# A nanobody against an acidic helical surface

How do you grip a surface that mixes negative charges with aromatic and aliphatic side chains? A binder has to cover the greasy patches while leaving nearby polar groups with partners, or with water. That is the problem posed by this largely helical site on a cytosolic protein.

Here is the target: MTKKNTITVKQSNKLGFKLTDVKTGLQTLRNYANTLMLAKHAGADNGLLRYETDNFLETVFDMIEIYSNELDRVDFYLLECDNPEELKAYEAEGKGE

And here is the starting nanobody: QVQLQESGGGSVQAGGSLRLSCVASGSISSLRKVDWYRQAPGKQRELVAGINRRGSIGYGDFVKGRFTISRDNAKNTVYLQMDSLKPEDTAVYYCAATERDSVGGLIDYWGHGTQVTVSS

Co-folded model of the target and the binder:
Amino acid sequence: MTKKNTITVKQSNKLGFKLTDVKTGLQTLRNYANTLMLAKHAGADNGLLRYETDNFLETVFDMIEIYSNELDRVDFYLLECDNPEELKAYEAEGKGE
Amino acid sequence: QVQLQESGGGSVQAGGSLRLSCVASGSISSLRKVDWYRQAPGKQRELVAGINRRGSIGYGDFVKGRFTISRDNAKNTVYLQMDSLKPEDTAVYYCAATERDSVGGLIDYWGHGTQVTVSS
């Protein structure tokens, strides 16, 4: 089967920026996790470590949802959208943001 | 954009008390966390206390129960009550806050600082 839909250069760049944002965000989370693991291994203050761990987990919880939604949008534009009517419906629901 | 304004600093004798206030432009309850840092001359900036949106609180070991952080959402203010002050607590105290931007990143905001001086 031949996919008939194409994306413009502008749409392609928009998708690339979304992927770069997700990649950068995941790298930031990895760095935060590493910092907390090193502090725990070094026997850091339990009160501050607990506080910063709570902040990290809440950040992970929020960012996983945001990044999953961004990846769903990229997946729709690249793999699932088959015609202009589906694209218009998707964008009307606010998912193409 | 959030702007933070500290107040309540000053000079006190050892054993005295001060209450610092951090007032935010916009809703302080929407910020992910608000922290107090301090920096003495020639020293690295260090976290004193923090409170996050869900109510988790942390204190540095040097606080040893002498300070209490609290939040009043109706006044858009976070407080740091400092009791049993020591000369070692002399520093500029900064309020810092974190917010999530529209694309999931984190944005930090800093106040200008308020001087606390504790004399022997």
């Amino acid at each position: 089967m031949t996919k008939k839909n194409t994306i413009t250069v502008k749409q392609s760049n928009k998708l690339g920026f979304k992927l770069t944002d997700v990649k950068t965000g995941l790298q930031t989370l990895r760095n935060y996790a590493n910092t907390l693991m090193l502090a725990k291994h070094a026997g850091a203050d339990n009160g501050l470590l607990r506080y910063e761990t709570d902040n990290f987990l809440e950040t992970v919880f929020d960012m996983i949802e945001i990044y999953s939604n961004e990846l769903d949008r990229v997946d729709f534009y690249l793999l699932e959208c088959d015609n202009p009517e589906e694209l218009k419906a998707y964008e009307a629901e606010g998912k193409g943001e | 954009q959030v702007q933070l304004q500290e107040s309540g600093g000053g000079s006190v004798q050892a054993g005295g008390s001060l209450r610092l206030s951090c007032v935010a432009s916009g809703s302080i309850s929407s910020l992910r966390k608000v922290d107090w840092y301090r920096q003495a001359p020639g020293k690295q900036r260090e976290l004193v206390a923090g409170i996050n949106r869900r109510g988790s609180i942390g204190y540095g070991d040097f606080v040893k129960g002498r300070f209490t952080i609290s939040r009043d959402n109706a006044k858009n203010t976070v407080y740091l009550q400092m009791d049993s002050l020591k000369p070692e607590d002399t520093a500029v105290y900064y309020c810092a806050a974190t917010e999530r931007d529209s694309v999931g990143g984190l944005i930090d905001y800093w106040g200008h600082g308020t001087q606390v001086t504790v004399s022997s």

Numbering runs sequentially along each chain, without an antibody scheme. None of these binders has been made or assayed, so every structure and binding effect is a prediction.

We start with the binder's CDR1 and CDR2 against target Y51, D54, N55, E58 and T59, its framework beside target D45 and L48, and its CDR3 reaching target D62. Each round changes the running best.

## Round 1: S56D

S56D is expected to be a weaker binder. In CDR2, S56 rests against target D54 and hydrogen-bonds to it. The variant has no reliable placement, plausibly because aspartate brings a repelling charge where a hydroxyl fitted. We keep the starting design.

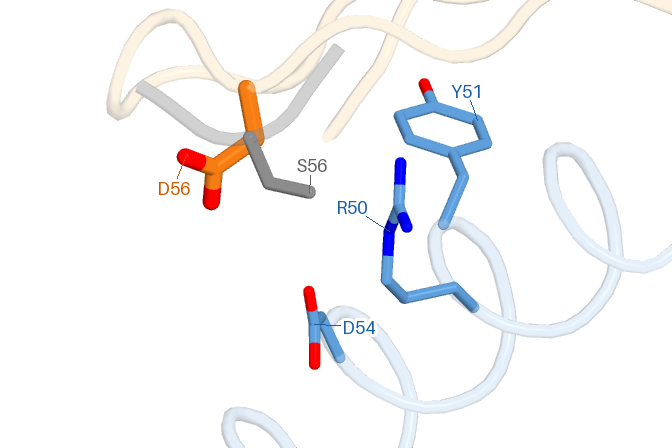
S56D beside target R50, Y51 and D54, with the old side chain gray, the new one orange and target residues blue. Here and below, any dashes link polar atoms that lie close in one sampled model; some don't hold up in repeat predictions, and the text doesn't count them.

## Round 2: Y59N

Y59N outperforms the start in silico. Tyrosine and asparagine alike only graze target D45, G47 and L48 from this CDR2 position. Elsewhere, binder D35 settles against target Y51, and the backbone of binder F62 gains a hydrogen bond to target D45. Perhaps the smaller residue lets its neighbors seat better. This becomes the running best.

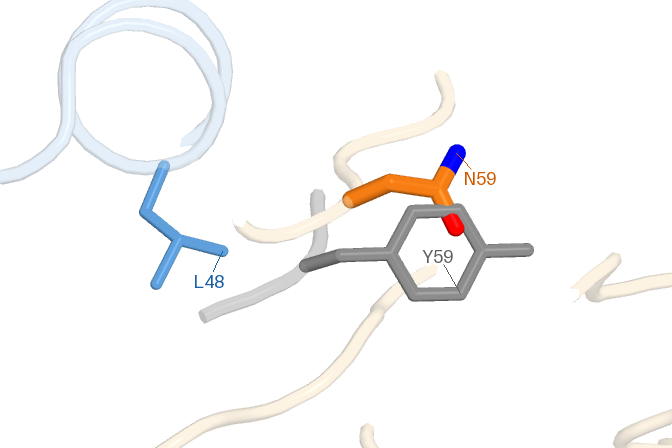
Y59N near target L48.

## Round 3: K33P/G58V/N59Y

K33P/G58V/N59Y is a far poorer predicted binder. All three original residues make only light contact: K33 in CDR1 with target Y51 and N55, G58 in CDR2 with G47 and Y51, and N59 as before. No dependable complex emerges. Proline constrains the backbone, valine adds bulk and tyrosine undoes our gain, but we cannot divide the blame. We keep none.

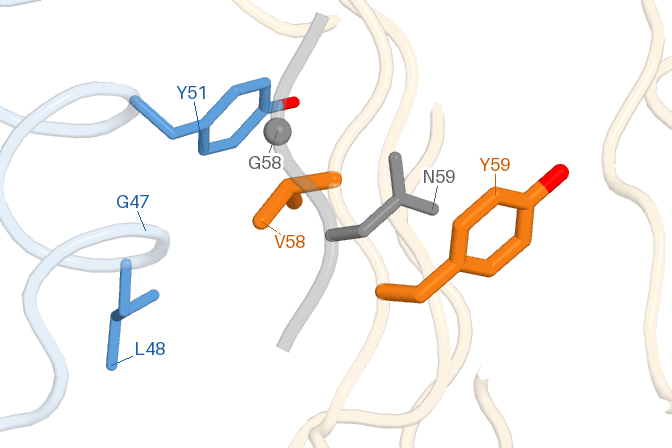
G58V and N59Y with target G47, L48 and Y51.

## Round 4: R53H/I57W/G58L

R53H/I57W/G58L underperforms badly in silico. Within CDR2, R53 forms a salt bridge with target D62, the I57 backbone hydrogen-bonds to target R50, and G58 skims the surface. The variant cannot be placed with confidence. Lost charge or added bulk could each be responsible, and we discard all three.

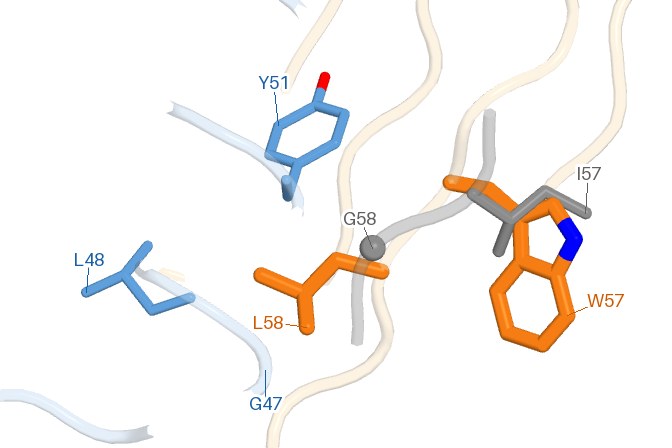
G58L and I57W with target G47, L48 and Y51.

## Round 5: N52K

With N52K, we expect a much weaker binder. You might think lysine suits an acidic surface. But N52 in CDR2 hydrogen-bonds to target N55 and E58, and with lysine the binding geometry becomes uncertain. A short amide that both donates and accepts probably fits where a long cation cannot. N52 stays.

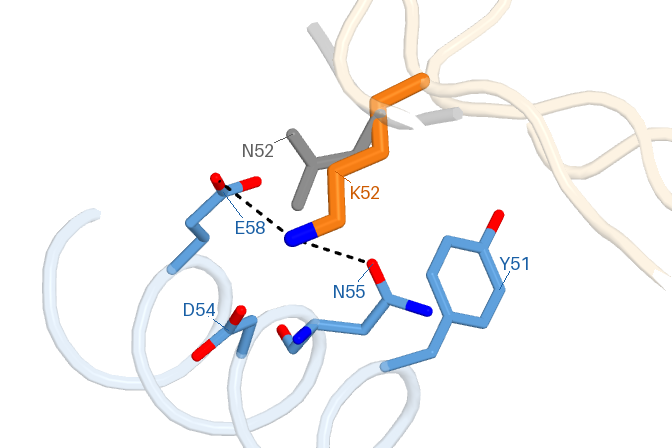
N52K among target Y51, D54, N55 and E58.

## Round 6: G58E

G58E gives a far poorer predicted binder. Here the position changes alone, and again no credible complex forms. Glycine's light touch on target G47 and Y51 may mean that there is no room for a side chain, or that the backbone needs glycine's flexibility. We retain it.

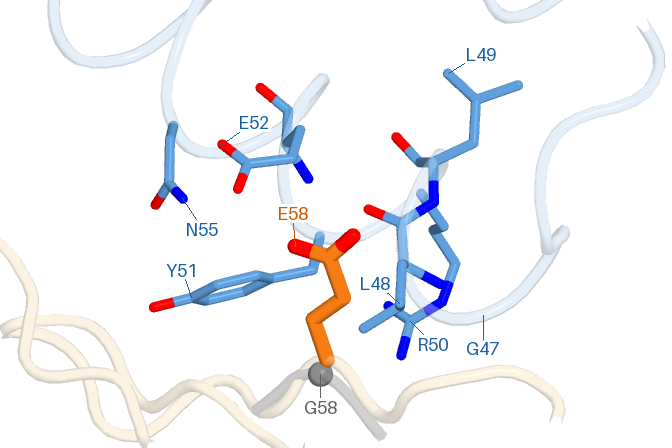
G58E laid onto the earlier design's pose, with target G47, L48, L49, R50, Y51, E52 and N55.

## Round 7: G104F

G104F performs about the same in silico. In CDR3, glycine brushes target M63 and I66, whereas phenylalanine lies against target T28 and Y32. An aromatic pairing looks attractive, yet it brings no clear gain, and the change is not kept.

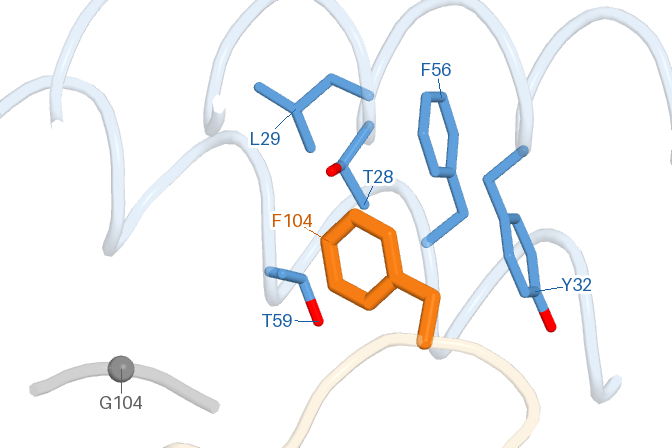
G104F with target T28, L29, Y32, F56 and T59, the old binder laid onto the new pose.

## Round 8: K33N/D101G/V103S

K33N/D101G/V103S is expected to be a stronger binder. Where K33 only grazed, N33 hydrogen-bonds to target Y51 and leans on N55. In CDR3, D101 had no steady partner, and G101 just reaches target M63. V103 skimmed target M63 and I66, while S103 nestles among G25, T28, L29 and M63.

Binder R32 also settles against target N55, and binder D35 escapes the like charge of target E52. The binder does lose an R54 salt bridge to target D62 and the F62 backbone bond. Smaller, neutral residues may allow a closer fit, though no single change can claim the credit. All three carry forward.

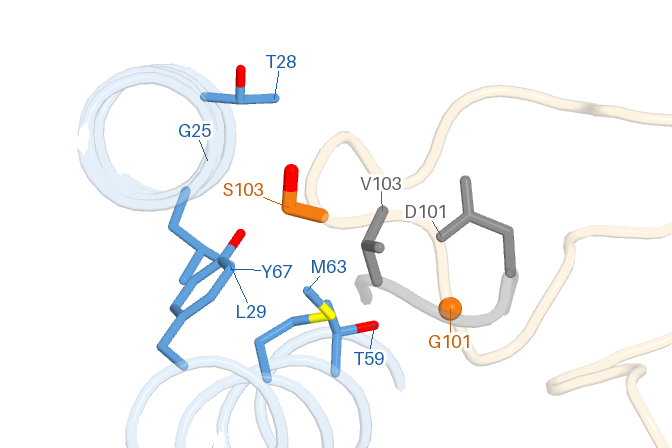
V103S and D101G with target G25, T28, L29, T59, M63 and Y67, the old binder laid onto the new pose.

## Round 9: R54K

R54K is a comparable predicted binder. Either side chain at this CDR2 position lies along target E58, so a long, positive residue seems sufficient. The running best keeps arginine.

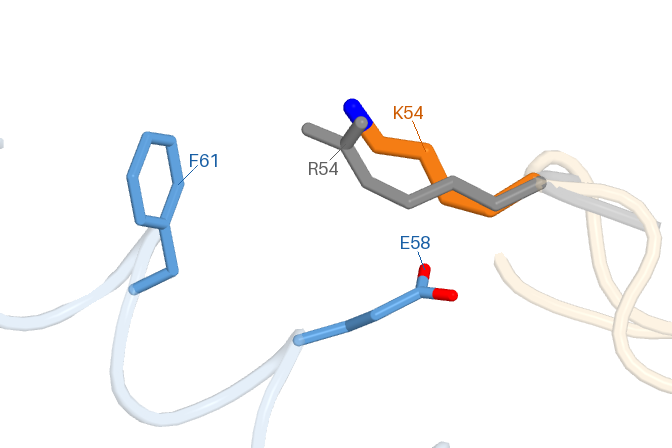
R54K beside target E58 and F61.

## Round 10: I51T/G58S/G104L

I51T/G58S/G104L underperforms by a wide margin in silico. The I51 backbone in CDR2 hydrogen-bonds to target Y51, G58 sits lightly over target G47, L48, R50 and Y51, and G104 grazes target T28 and Y32. The variant finds no convincing position. Losing G58 is a suspect, although this round cannot isolate it. Nothing carries forward.

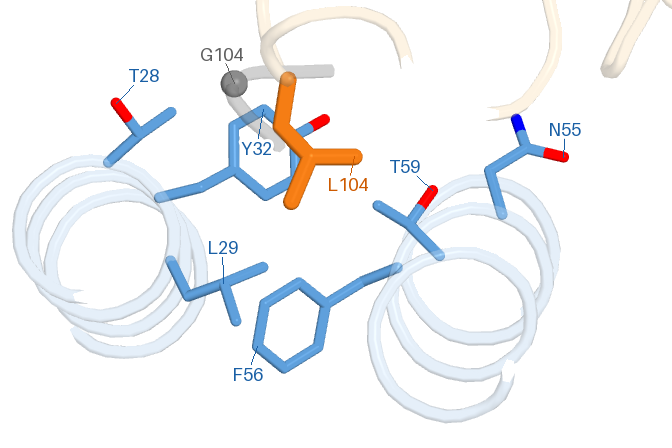
G104L with target T28, L29, Y32, N55, F56 and T59.

## Round 11: R54K/I57V/G104F

We expect R54K/I57V/G104F to be a much weaker binder. K54 stays against target E58 and adds a salt bridge to D62, F104 meets target Y32 and E52, and binder D61 bonds to the target G47 backbone. But V57 loses the backbone bond to target R50 and only brushes Y51, while binder R32 lets go of target Y32, N55 and T59.

The new contacts apparently cannot repay those losses. R54K and G104F were each neutral alone, which points to I57V or to the combination. We drop the set.

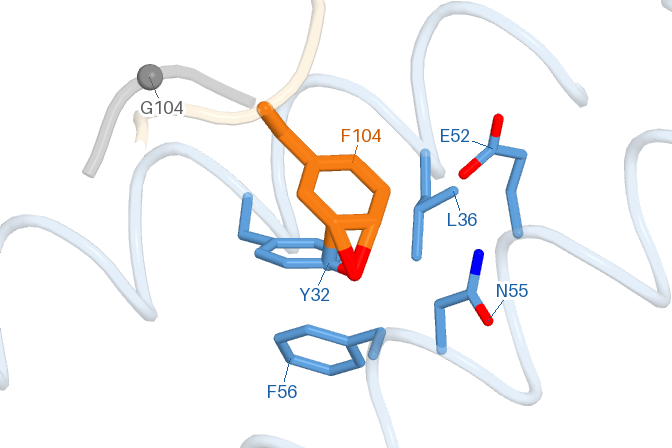
G104F with target Y32, L36, E52, N55 and F56, the old binder laid onto the new pose.

## Round 12: N33G/G58S/S103R

N33G/G58S/S103R is a far poorer predicted binder. It removes the amide bonded to target Y51, replaces G58 again, and puts a long cation where serine fits against target L29 and M63. Any of these could explain why no trustworthy complex appears. The running best stands.

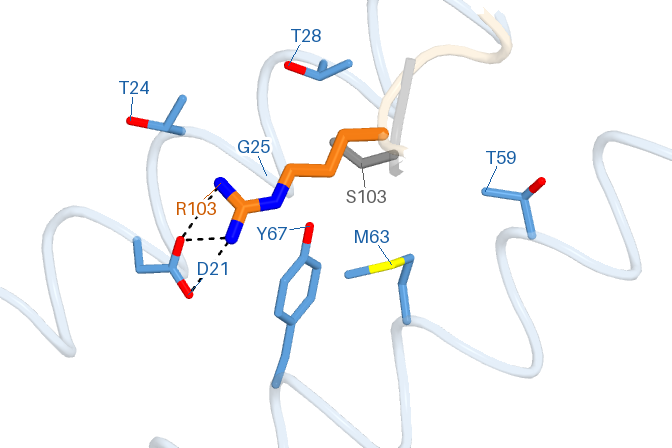
S103R with target D21, T24, G25, T28, T59, M63 and Y67.

## Round 13: R53Y/R100N/S102D

In silico, R53Y/R100N/S102D roughly ties the running best. R53, by now only grazing target E58, becomes a tyrosine hydrogen-bonded to target D62. In CDR3, N100 gives up arginine's salt bridge to D62, and position 102 remains peripheral.

Binder R32 and R54 both pick up D62, while R32 loses target Y32, and both R32 and N33 slip off target N55. The gains and losses seem to cancel, and we keep none of the changes.

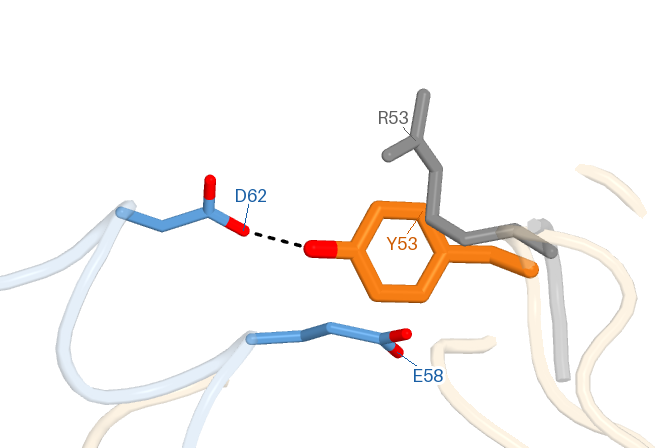
R53Y with target E58 and D62.

## Round 14: G104D

G104D outperforms the running best in silico. Like glycine, aspartate makes only glancing contact with target T28 and Y32, so the contacts do not explain the gain. We carry it forward.

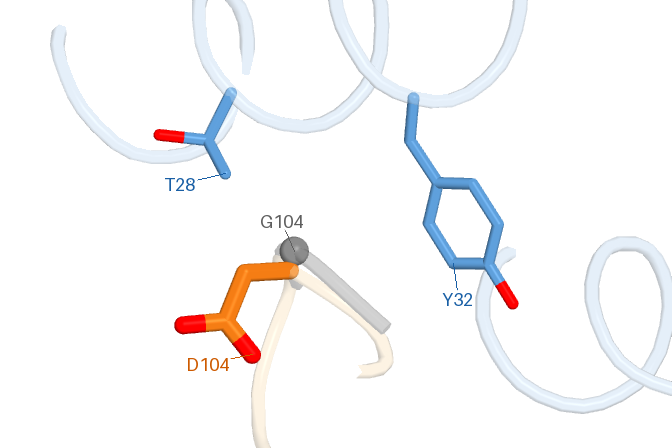
G104D near target T28 and Y32.

## Round 15: R32T/N52L/G58L

R32T/N52L/G58L is expected to be a far weaker binder. In CDR1, R32 hydrogen-bonds to target Y32 and T59 and lies across N55 and E58, while binder N52 bonds to target N55. Threonine lacks arginine's reach, leucine's side chain cannot hydrogen-bond, and G58 is gone too. The complex is no longer well defined, with no single culprit, and we discard the set.

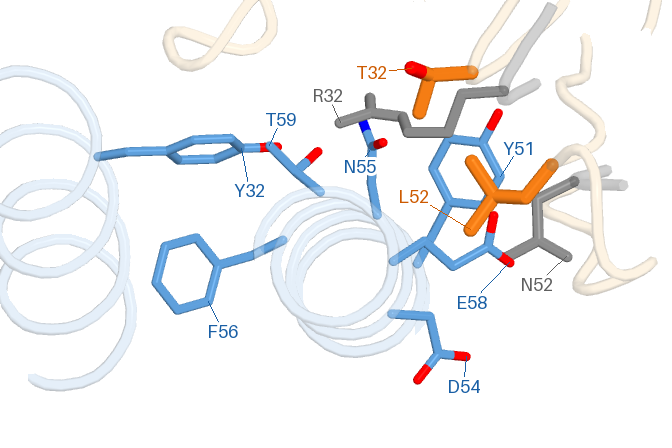
N52L and R32T with target Y32, Y51, D54, N55, F56, E58 and T59.

## Round 16: R32K

R32K makes a poorer predicted binder. Lysine keeps the hydrogen bond to target T59 but loses the contacts with Y32, N55 and E58, and binder N33 loses its bond to target Y51. Charge alone seems insufficient, and arginine's broad, flat guanidinium probably ties these partners together. R32 stays.

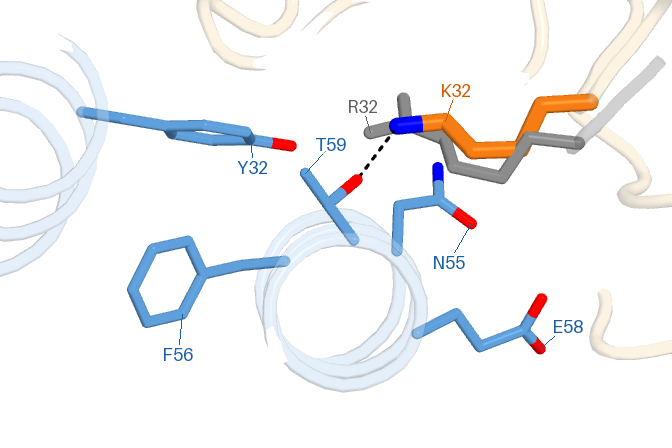
R32K with target Y32, N55, F56, E58 and T59.

## Round 17: G50A

G50A underperforms severely in silico. This CDR2 glycine only brushes target Y51, yet one added methyl leaves no reliable binding arrangement. The tyrosine may need that space. We keep G50.

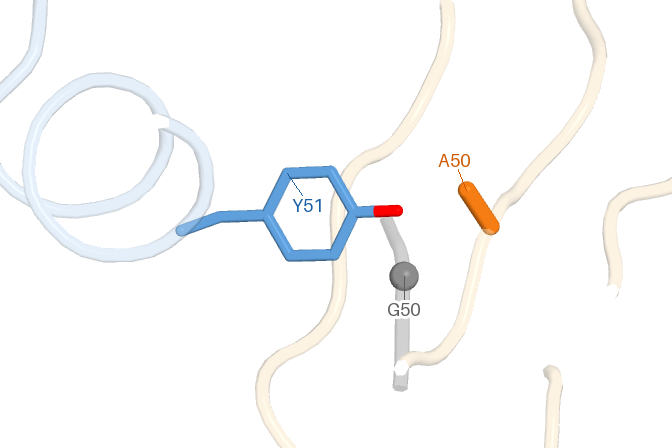
G50A beside target Y51.

## What this target wants

The best design overall comes from round 14 and carries K33N/Y59N/D101G/V103S/G104D. It is a far better predicted binder than the start, with a moderately confident interface.

Its sequence is: QVQLQESGGGSVQAGGSLRLSCVASGSISSLRNVDWYRQAPGKQRELVAGINRRGSIGNGDFVKGRFTISRDNAKNTVYLQMDSLKPEDTAVYYCAATERGSSDGLIDYWGHGTQVTVSS

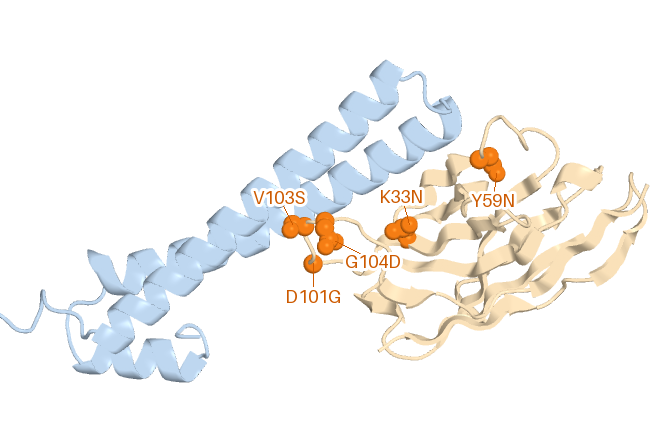
The final complex, with the target pale blue, the binder pale orange and side chains that differ from the start as orange spheres.

The predictions favor a close, polar fit around target Y51 and N55. Binder N33, D35 and the I51 backbone bond to Y51, an amide at binder 52 meets N55, and arginine at 32 links target Y32 and T59. Around this core, binder L47 covers target L48, while the D61 and I57 backbones hold target D45 and R50.

For the target's acids, the models favor a hydroxyl at binder 56 facing D54, and arginine or lysine at 54 facing E58. Binder R100 pairs with D62, though other residues can apparently take over. Asparagine is preferred at binder 59 and aspartate at 104, and the small S103 fits against target L29 and M63, with its benefit seen only alongside N33 and G101.

The predictions argue against an acid at binder 56, lysine at 32 or 52, and replacing the glycines at 50 and 58. Those glycines make little contact, but the space or flexibility they provide appears to be part of the interface.